Mutations in a nanobody against a Cryptosporidium tRNA methyltransferase

The starting design was a 123-residue nanobody that sat against a largely helical surface of the tRNA (guanine(9)-N(1))-methyltransferase from Cryptosporidium, using all three CDRs and part of its framework. All structures and binding effects described here were computed rather than measured. Residues are numbered sequentially along each chain shown, not by an antibody scheme.

Target sequence: MEFEISSENINDHVKCQIKKKTNDNRKNRNFKSNQDYLNNIGLGPTLIIDCDYDDKLSDRNLKSLVVQLSISYSCIRKSKIPLKMIICGVSQRLKQGLYKTLAESWLGVEILSDKVNKVVSDRYSDKNSNYEIIYLSADSNNVLTSKQDQDEYGNSSNQGFNNKQIFIIGGIIDRNKYKNISKLRAEEFNIKTAKLPIIESGITLCSNQVLTVNHVIECIVKYNETCNWYTTFDSILPKRKKDNTN

Starting design: QVQLVETGGGLVQAGGSLRLSCVASGGTFIILVTGWFRQAPGKERDFVAGIVGLGGGTYYQDSVKGRFTISRDNAKNTVYLQMNSLKPEDTAVYYCKAAYVTRSDIDDLYDVWGRGTLVTVSS

Co-folded model of the target and the binder:
Amino acid sequence: MEFEISSENINDHVKCQIKKKTNDNRKNRNFKSNQDYLNNIGLGPTLIIDCDYDDKLSDRNLKSLVVQLSISYSCIRKSKIPLKMIICGVSQRLKQGLYKTLAESWLGVEILSDKVNKVVSDRYSDKNSNYEIIYLSADSNNVLTSKQDQDEYGNSSNQGFNNKQIFIIGGIIDRNKYKNISKLRAEEFNIKTAKLPIIESGITLCSNQVLTVNHVIECIVKYNETCNWYTTFDSILPKRKKDNTN
Amino acid sequence: QVQLVETGGGLVQAGGSLRLSCVASGGTFIILVTGWFRQAPGKERDFVAGIVGLGGGTYYQDSVKGRFTISRDNAKNTVYLQMNSLKPEDTAVYYCKAAYVTRSDIDDLYDVWGRGTLVTVSS
């Protein structure tokens, strides 16, 4: 079973997330200074949102993407181990939408017109730095694997991500309509791809499940806290419900 | 058709405190983000502090961090800016801005500015 995002009612799923997030009363993680926060995101992975898909976004889907990025930023700000986020390939149309939500003022977030290949080459091309750059794509044949620690006795444990890991997420809404598009872009730029280990974790997706851009981001953020994919997917992704509805 | 009204501005001595309020009204809406901005005479409007309505994350311009606190009361649709240890360079018209949706429909994504409230900090 592939990880897919259904496009037929994407906005209804985002509306559900808005209602759910409005009822979220959890307090922000407090840092003593902006510099302390920025130092903390320097320890974790970087998320690059490749938004060079403007020709694939209707005005409605562009607004949905803007809302999903707002949800993602809130998740990052509340995380015990926050992440750096770079939003790249941003068109003027998307930039105007992002400015409505004050994204230019979000701490630890960059908004760039540069395309993803330029961002990667400028910042993450040093061979001595051992960056692991992965374009997350449900169409990939590779499954994202967890880093493991071994203690001096050979015992293994999962560990979260660190600042050597760079995850690219396509800023596109109708992924089922545009199959392989993010995988093909990754191949064009010679970037490795992987899919989230949803099936491998043992979780069961419901037939109404829609995985949005913020779902992918939230899974990365949550996995970095839990080091457990099943727990992560169970807490973030929509659960199967009994079909006794009218 | 959401309207934002700022209150709480006024004249205060350096070292003093003020609390600004931004009250949102006008139909059925959900606030996604609220920010405070300020504009000194002859200057551009500058970001001061923000709060993400979805989840409540806060963030600040470096010059006010530790002195200003943004908070919200969702029951009253009000966002506050507590300003402590005020300096003459904090003198400006303070504006709130919000992004919102109506009836949780993302096709209705809007932004709106308030009319501003003047803060004067005398030396």
């Amino acid at each position: 079973m592939e990880f897919e995002i259904s496009s037929e009612n994407i906005n209804d799923h985002v509306k559900c997330q808005i209602k759910k997030k409005t009822n979220d009363n959890r307090k922000n993680r407090n840092f003593k200074s902006n510099q302390d926060y920025l130092n903390n995101i320097g320890l974790g992975p970087t998320l690059i949102i490749d938004c060079d898909y403007d020709d694939k976004l209707s005005d409605r889907n562009l607004k949905s993407l803007v809302v999903q990025l707002s949800i993602s930023y809130s998740c990052i700000r509340k995380s015990k181990i926050p992440l750096k986020m770079i939003i790249c390939g941003v068109s003027q149309r998307l930039k105007q939408g992002l400015y409505k939500t004050l994204a230019e003022s979000w701490l630890g977030v960059e908004i760039l017109s540069d395309k993803v290949n330029k961002v990667v080459s400028d910042r993450y091309s040093d061979k001595n730095s051992n960056y692991e750059i992965i374009y997350l794509s449900a169409d990939s044949n590779n499954v994202l694997t967890s880093k493991q620690d071994q203690d001096e006795y050979g015992n293994s444990s999962n560990q979260g991500f660190n600042n050597k890991q760079i995850f690219i997420i396509g800023g596109i809404i109708d992924r089922n309509k545009y199959k392989n598009i993010s995988k093909l872009r990754a191949e064009e730029f010679n970037i490795k791809t992987a899919k989230l280990p949803i099936i491998e974790s043992g979780i069961t997706l419901c037939s109404n499940q829609v995985l949005t851009v913020n779902h992918v981001i939230e899974c990365i953020v949550k996995y970095n806290e839990t080091c457990n994919w099943y727990t992560t997917f169970d807490s973030i992704l929509p659960k199967r419900k009994k079909d006794n509805t009218n | 058709q959401v309207q934002l009204v700022e209150t709480g501005g006024g004249l205060v001595q350096a070292g003093g405190s003020l609390r600004l309020s931004c009250v949102a009204s006008g139909g059925t809406f959900i606030i996604l983000v609220t920010g405070w901005f300020r504009q000194a005479p002859g200057k551009e409007r500058d970001f001061v502090a923000g709060i993400v309505g979805l989840g409540g994350g806060t963030y600040y311009q470096d010059s006010v961090k530790g002195r200003f606190t943004i908070s919200r009361d969702n029951a009253k649709n009000t966002v506050y800016l507590q300003m402590n240890s005020l300096k003459p360079e904090d003198t400006a018209v303070y504006y709130c801005k919000a992004a919102y949706v109506t009836r949780s429909d993302i096709d209705d994504l809007y932004d709106v500015w308030g009319r501003g409230t003047l803060v004067t900090v005398s030396s």

In CDR1, L32 lay against target V67, and V33 against target T101 and L102. In CDR2, V52 covered target Y73 and S74, and Y59 met target Y73, S105 and W106. CDR3 reached target R60, K63 and K100, while the framework touched target K32 to N34, L102 and S105. Each mutant was built on, and compared with, the best design up to that point, called the parent.

The first mutant combined T34F in CDR1 with A99W in CDR3. Binder T34 had only grazed target L102, and binder A99 had rested on target T101. Predicted binding under the pair was severely impaired, and the parent was kept. The mutant could not be placed reliably on the target, so its contacts were unknown. Two large rings may have overfilled the space near target T101 and L102, although neither mutation could be blamed individually.

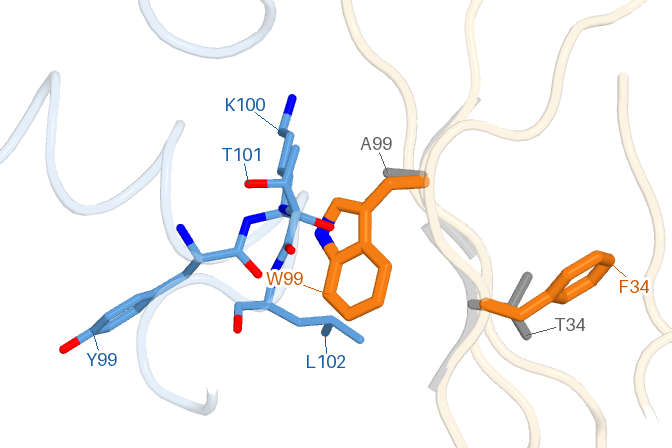
Close-up of A99W and T34F laid onto the parent's pose near target Y99, K100, T101 and L102, with old side chains in gray, new ones in orange and target residues in blue. Each close-up shows one of several predicted models, with close polar atoms joined by dashes; some don't hold up in repeat predictions, and the text doesn't count them.

T58P changed a CDR2 threonine that hydrogen-bonded to target N28 and, through its backbone, to target R77. The computed result was an improvement in binding, and the mutant became the parent. P58 kept the backbone bond to R77 but not the bond to N28. Binder Y59 exchanged its packing on target Y73 and its hydrogen bond to target W106 for packing on target L107, and binder G55 lost its bond to target K78. Binder K97 gained contact with target K100, and binder D107 a hydrogen bond to target S64. Proline restricts the backbone and may have favored a better-fitting loop shape.

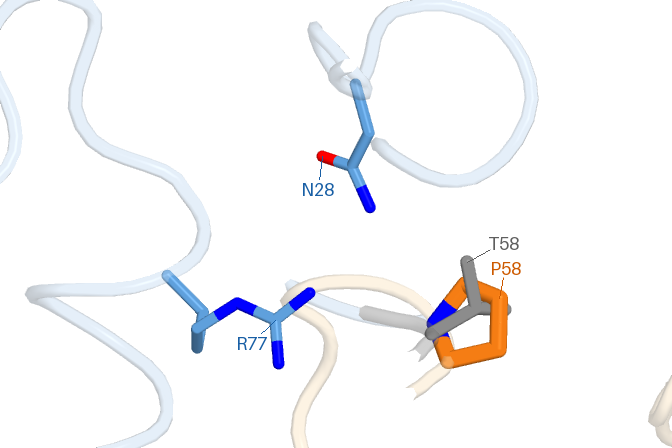
Close-up of T58P with target N28 and R77.

L109T altered a CDR3 leucine that lay among target K63, V66, V67, K100 and T101. After this mutation, the binder was predicted to bind far more loosely, and the parent stood. No dependable pose emerged. The valines and the aliphatic stretches of the lysines offer a nonpolar pocket, which the shorter, more polar threonine probably could not fill.

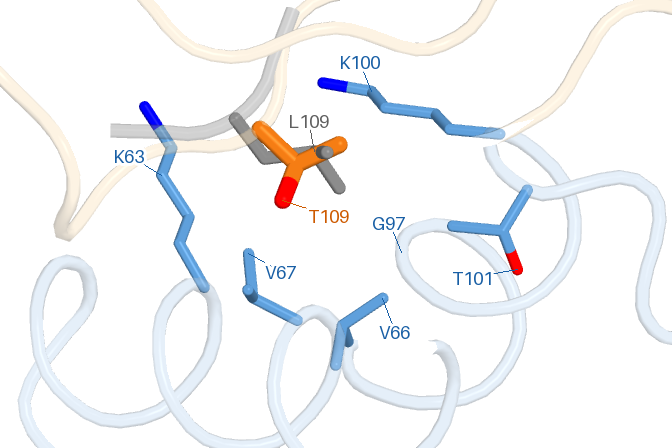
Close-up of L109T laid onto the parent's pose, with target K63, V66, V67, G97, K100 and T101.

The next mutant carried L54E in CDR2 and Y110E in CDR3. The backbone of binder L54 had hydrogen-bonded to target S74, whereas binder Y110 had made no consistent contact. According to the model, the pair probably raised affinity, and both mutations were carried forward. E54 had no persistent partner in this structure, and E110 just reached target K63. Binder D62 gained a hydrogen bond to target N34, and binder G55 lost one to target S74. Added negative charge may have suited this lysine- and arginine-rich surface, but the contacts explained little and the two mutations were not separated.

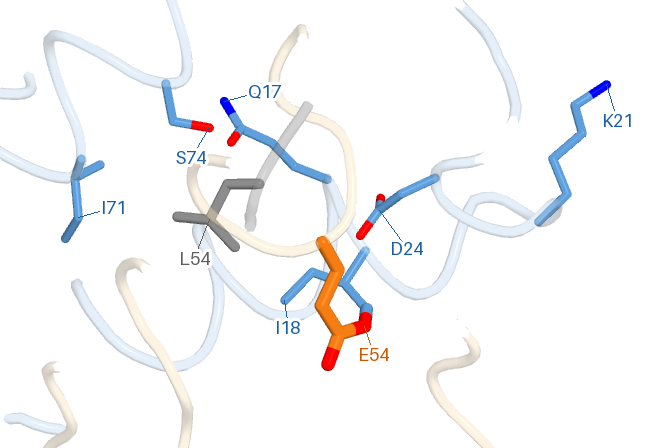
Close-up of L54E with target Q17, I18, K21, D24, I71 and S74.

V52F replaced the CDR2 valine that sat on target Y73 and S74. With it in place, the binder appeared in the prediction to outbind the parent, which it then replaced. F52 lay against the same residues. Its broad, flat ring probably covered this stretch of helix more completely than valine had.

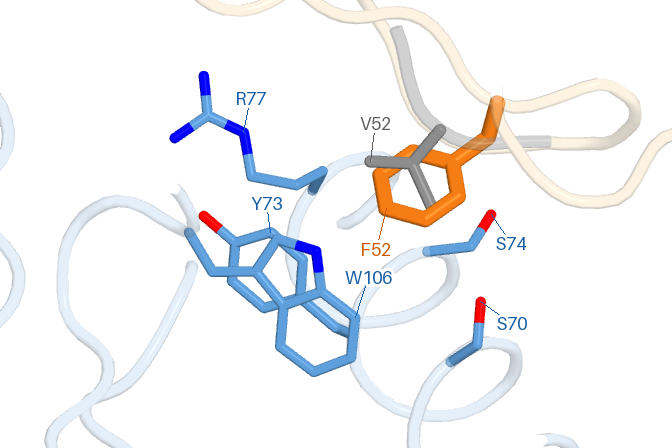
Close-up of V52F with target S70, Y73, S74, R77 and W106.

V101I lengthened a CDR3 side chain that only brushed target V67. Modelled binding was essentially preserved, and the mutation was not adopted. I101 touched V67 just as lightly, suggesting that the position lay too near the edge of the interface for an extra methylene group to matter.

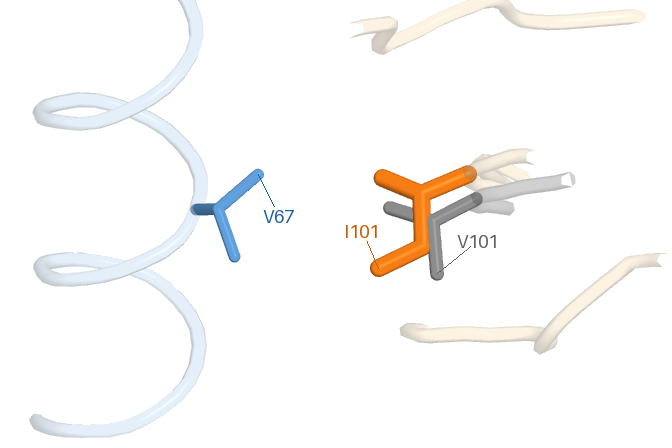
Close-up of V101I with target V67.

F52W enlarged the ring that rested on target Y73 and S74. In the computation, binding deteriorated, and phenylalanine was retained. W52 kept these neighbors and also reached target S70 and W106, so wider contact did not amount to a better fit. The indole may have been too large to settle into a site that accommodated a phenyl ring.

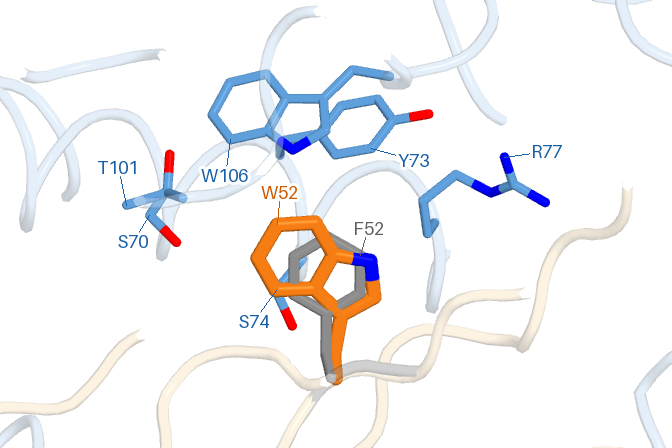
Close-up of F52W with target S70, Y73, S74, R77, T101 and W106, the parent laid onto the mutant's pose.

F52N put a small amide in place of the same ring over target Y73 and S74. The resulting binder was expected to bind much more loosely, and the parent was unchanged. N52 still touched Y73 and formed a hydrogen bond to S74. Binder Y59 gained packing on target Y73 and L107, while binder K65 left target S33. The new bond probably could not repay the lost nonpolar surface and the cost of stripping water from an amide. Together, the residues tried at position 52 pointed to a hydrophobic site of limited size.

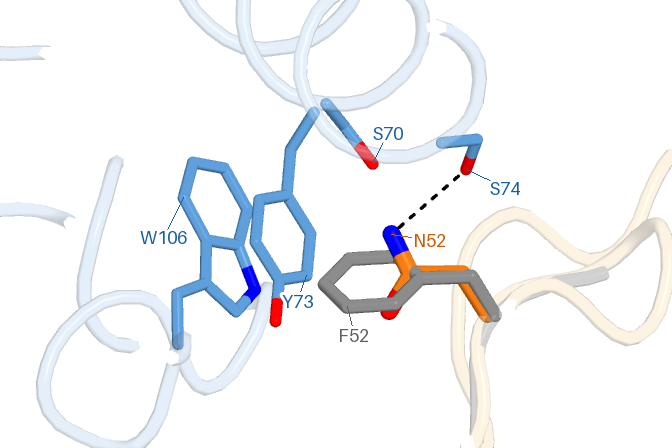
Close-up of F52N with target S70, Y73, S74 and W106, the parent laid onto the mutant's pose.

A99Y and D111Y were made together in CDR3, where binder A99 contacted target T101 and binder D111 contacted target K100. The model indicated that they probably lowered affinity sharply, and neither was kept. The mutant had no trustworthy pose. As with A99W, a bulky ring at position 99 may have crowded target T101, but both mutants carried a second change. Here, the loss of an acid beside target K100 could also have contributed.

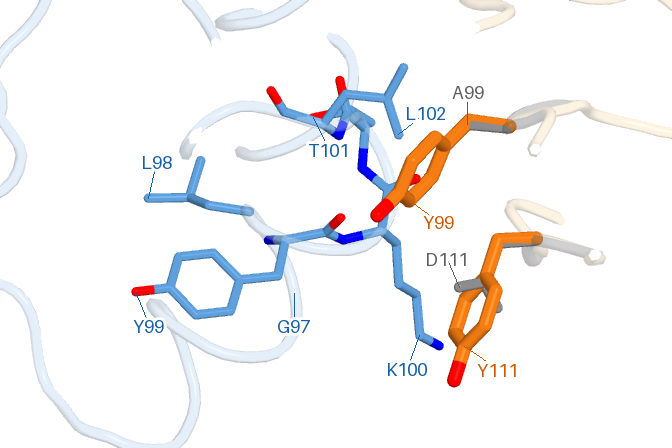
Close-up of A99Y and D111Y laid onto the parent's pose, with target G97, L98, Y99, K100, T101 and L102.

G57E added a side chain to a CDR2 glycine in marginal contact with target R77 and K78. With this mutation, the binder appeared to match the parent in predicted binding, so glycine stayed. E57 formed a salt bridge with target R29 and a backbone-to-backbone hydrogen bond with target R77, while binder I106 lost contact with target V67. Salt bridges open to water often yield little, and the lost packing may have offset any gain.

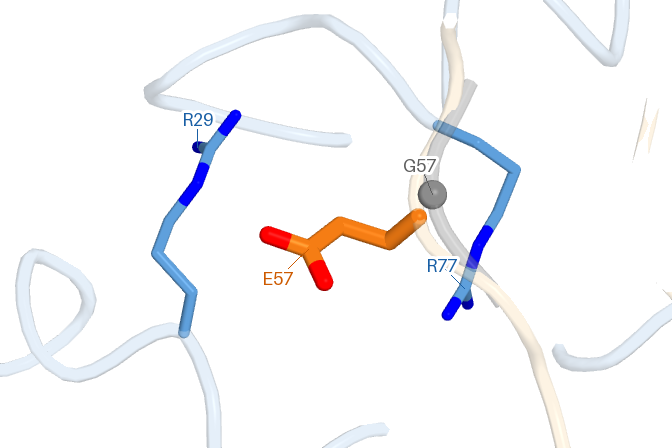
Close-up of G57E with target R29 and R77.

Another mutant paired Y59W in CDR2 with D107R in CDR3. Binder Y59 had lain on target S105 and W106, and binder D107 had formed a salt bridge with target R60. Computed binding under the pair was improved, and the mutant became the parent. W59 packed against target L102, W106 and L107 and hydrogen-bonded to target S105, including its backbone. Binder R107 still lay against target R60, now bringing like charges together. The indole's combination of nonpolar surface and a hydrogen-bond donor was the more plausible source of the gain, but neither mutation was tested alone.

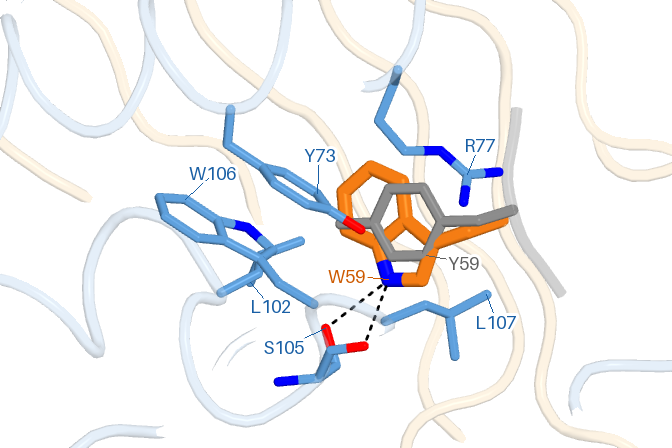
Close-up of Y59W with target Y73, R77, L102, S105, W106 and L107.

G56V replaced a CDR2 glycine whose backbone hydrogen-bonded to target S74. Binding held steady in the prediction, and the parent was retained. V56 gave up that bonding and leaned on target K78, while binder W59 gained packing on target S105. The new packing seemed roughly to balance what was lost.

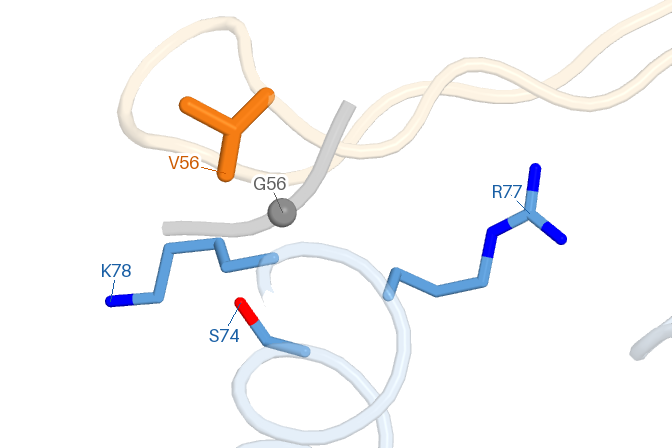
Close-up of G56V with target S74, R77 and K78.

E54V and W59Y were combined in CDR2. In the current parent, binder E54 made a backbone hydrogen bond to target S74, and binder W59 engaged target L102, S105, W106 and L107. After these mutations, the binder was predicted to bind more loosely, and both were discarded. V54 kept the backbone bond and added contact with target Q17 and I18. Y59 touched only target S105 and W106, without the hydrogen bonds or the leucine contacts. This was consistent with a preference for tryptophan at position 59, although removing the charge at position 54 may also have mattered.

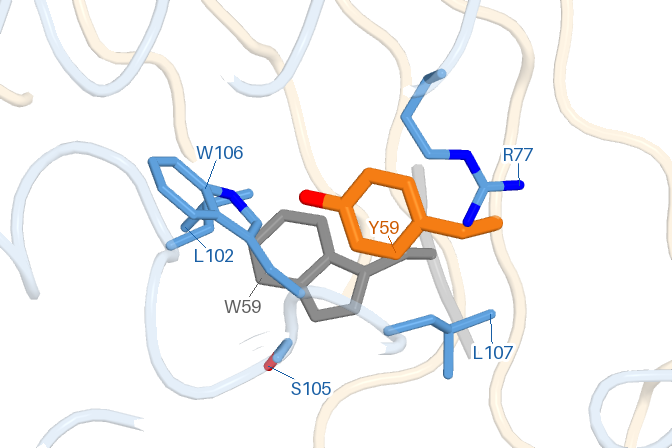
Close-up of W59Y with target R77, L102, S105, W106 and L107.

K97W changed a CDR3 lysine that hydrogen-bonded to the backbone of target Y99 and ran alongside target K100 and L102. By the model's estimate, it probably cut affinity substantially, and lysine was kept. W97 packed on target K100, T101 and L102 but lacked the hydrogen bond. Binder F47 gained contact with target L102, whereas binder V33, G56 and A99 lost their links to target L102, S74 and T101, respectively. The rigid ring probably displaced its neighbors where a slender, flexible lysine had fitted.

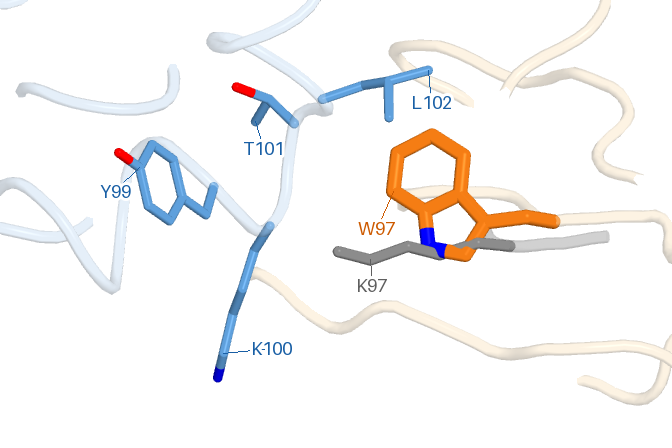
Close-up of K97W with target Y99, K100, T101 and L102.

T34A in CDR1 was paired with D105Q in CDR3. Binder T34 had lightly touched target L102, and binder D105 had formed a salt bridge with target R60. With both in place, the modelled binder appeared to equal the parent, and neither was adopted. A34 remained at the fringe of L102, and Q105 found no lasting partner. Binder L32 gained contact with target S70, and binder V33 lost contact with target L102. Unless the two mutations offset each other, neither the threonine nor the salt bridge had contributed much.

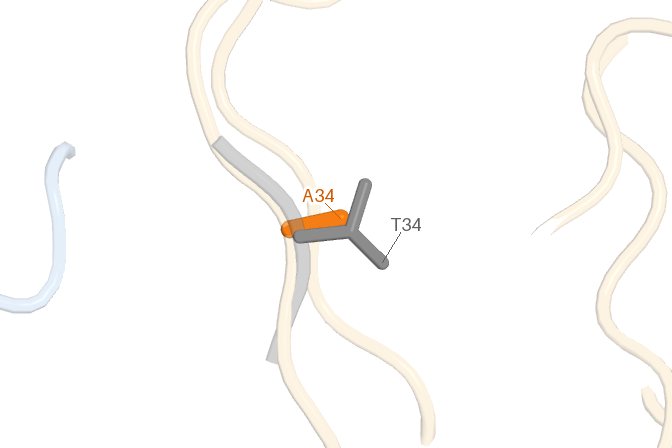
Close-up of T34A, with no target residue near enough to be drawn.

The best design overall carried V52F, L54E, T58P, Y59W, D107R and Y110E. It was predicted to bind far better than the starting design, and its interface was modelled with confidence. In this structure, binder E110 formed a salt bridge with target K63.

Final design: QVQLVETGGGLVQAGGSLRLSCVASGGTFIILVTGWFRQAPGKERDFVAGIFGEGGGPWYQDSVKGRFTISRDNAKNTVYLQMNSLKPEDTAVYYCKAAYVTRSDIRDLEDVWGRGTLVTVSS

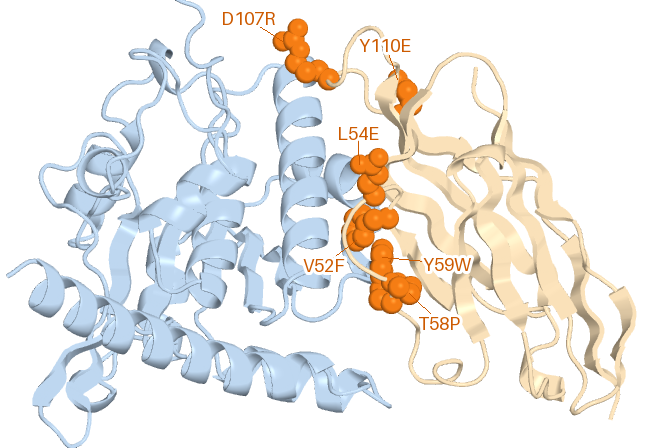
The whole final complex, with the target in pale blue, the binder in pale orange and side chains that differ from the start as orange spheres.

Taken together, the predictions favored well-fitted nonpolar side chains at the center of this site. Binder position 52 was best served by phenylalanine over target Y73 and S74, and position 109 by leucine among target K63, V66, V67 and T101. Lysine was favored at position 97, where it reached the backbone of target Y99, and proline at position 58 in CDR2. Tryptophan at position 59, against target L102 and S105 to L107, and glutamates at positions 54 and 110 were supported only by paired mutations. The arginine at position 107 had no demonstrated benefit of its own.

The predictions argued against tryptophan or asparagine at position 52, threonine at position 109, and bulky rings facing target K100 to L102, at position 97 and probably at position 99. The substitutions tried at binder positions 56, 57 and 101 made little predicted difference, and salt bridges to target R29 or R60 appeared to count for less than close packing.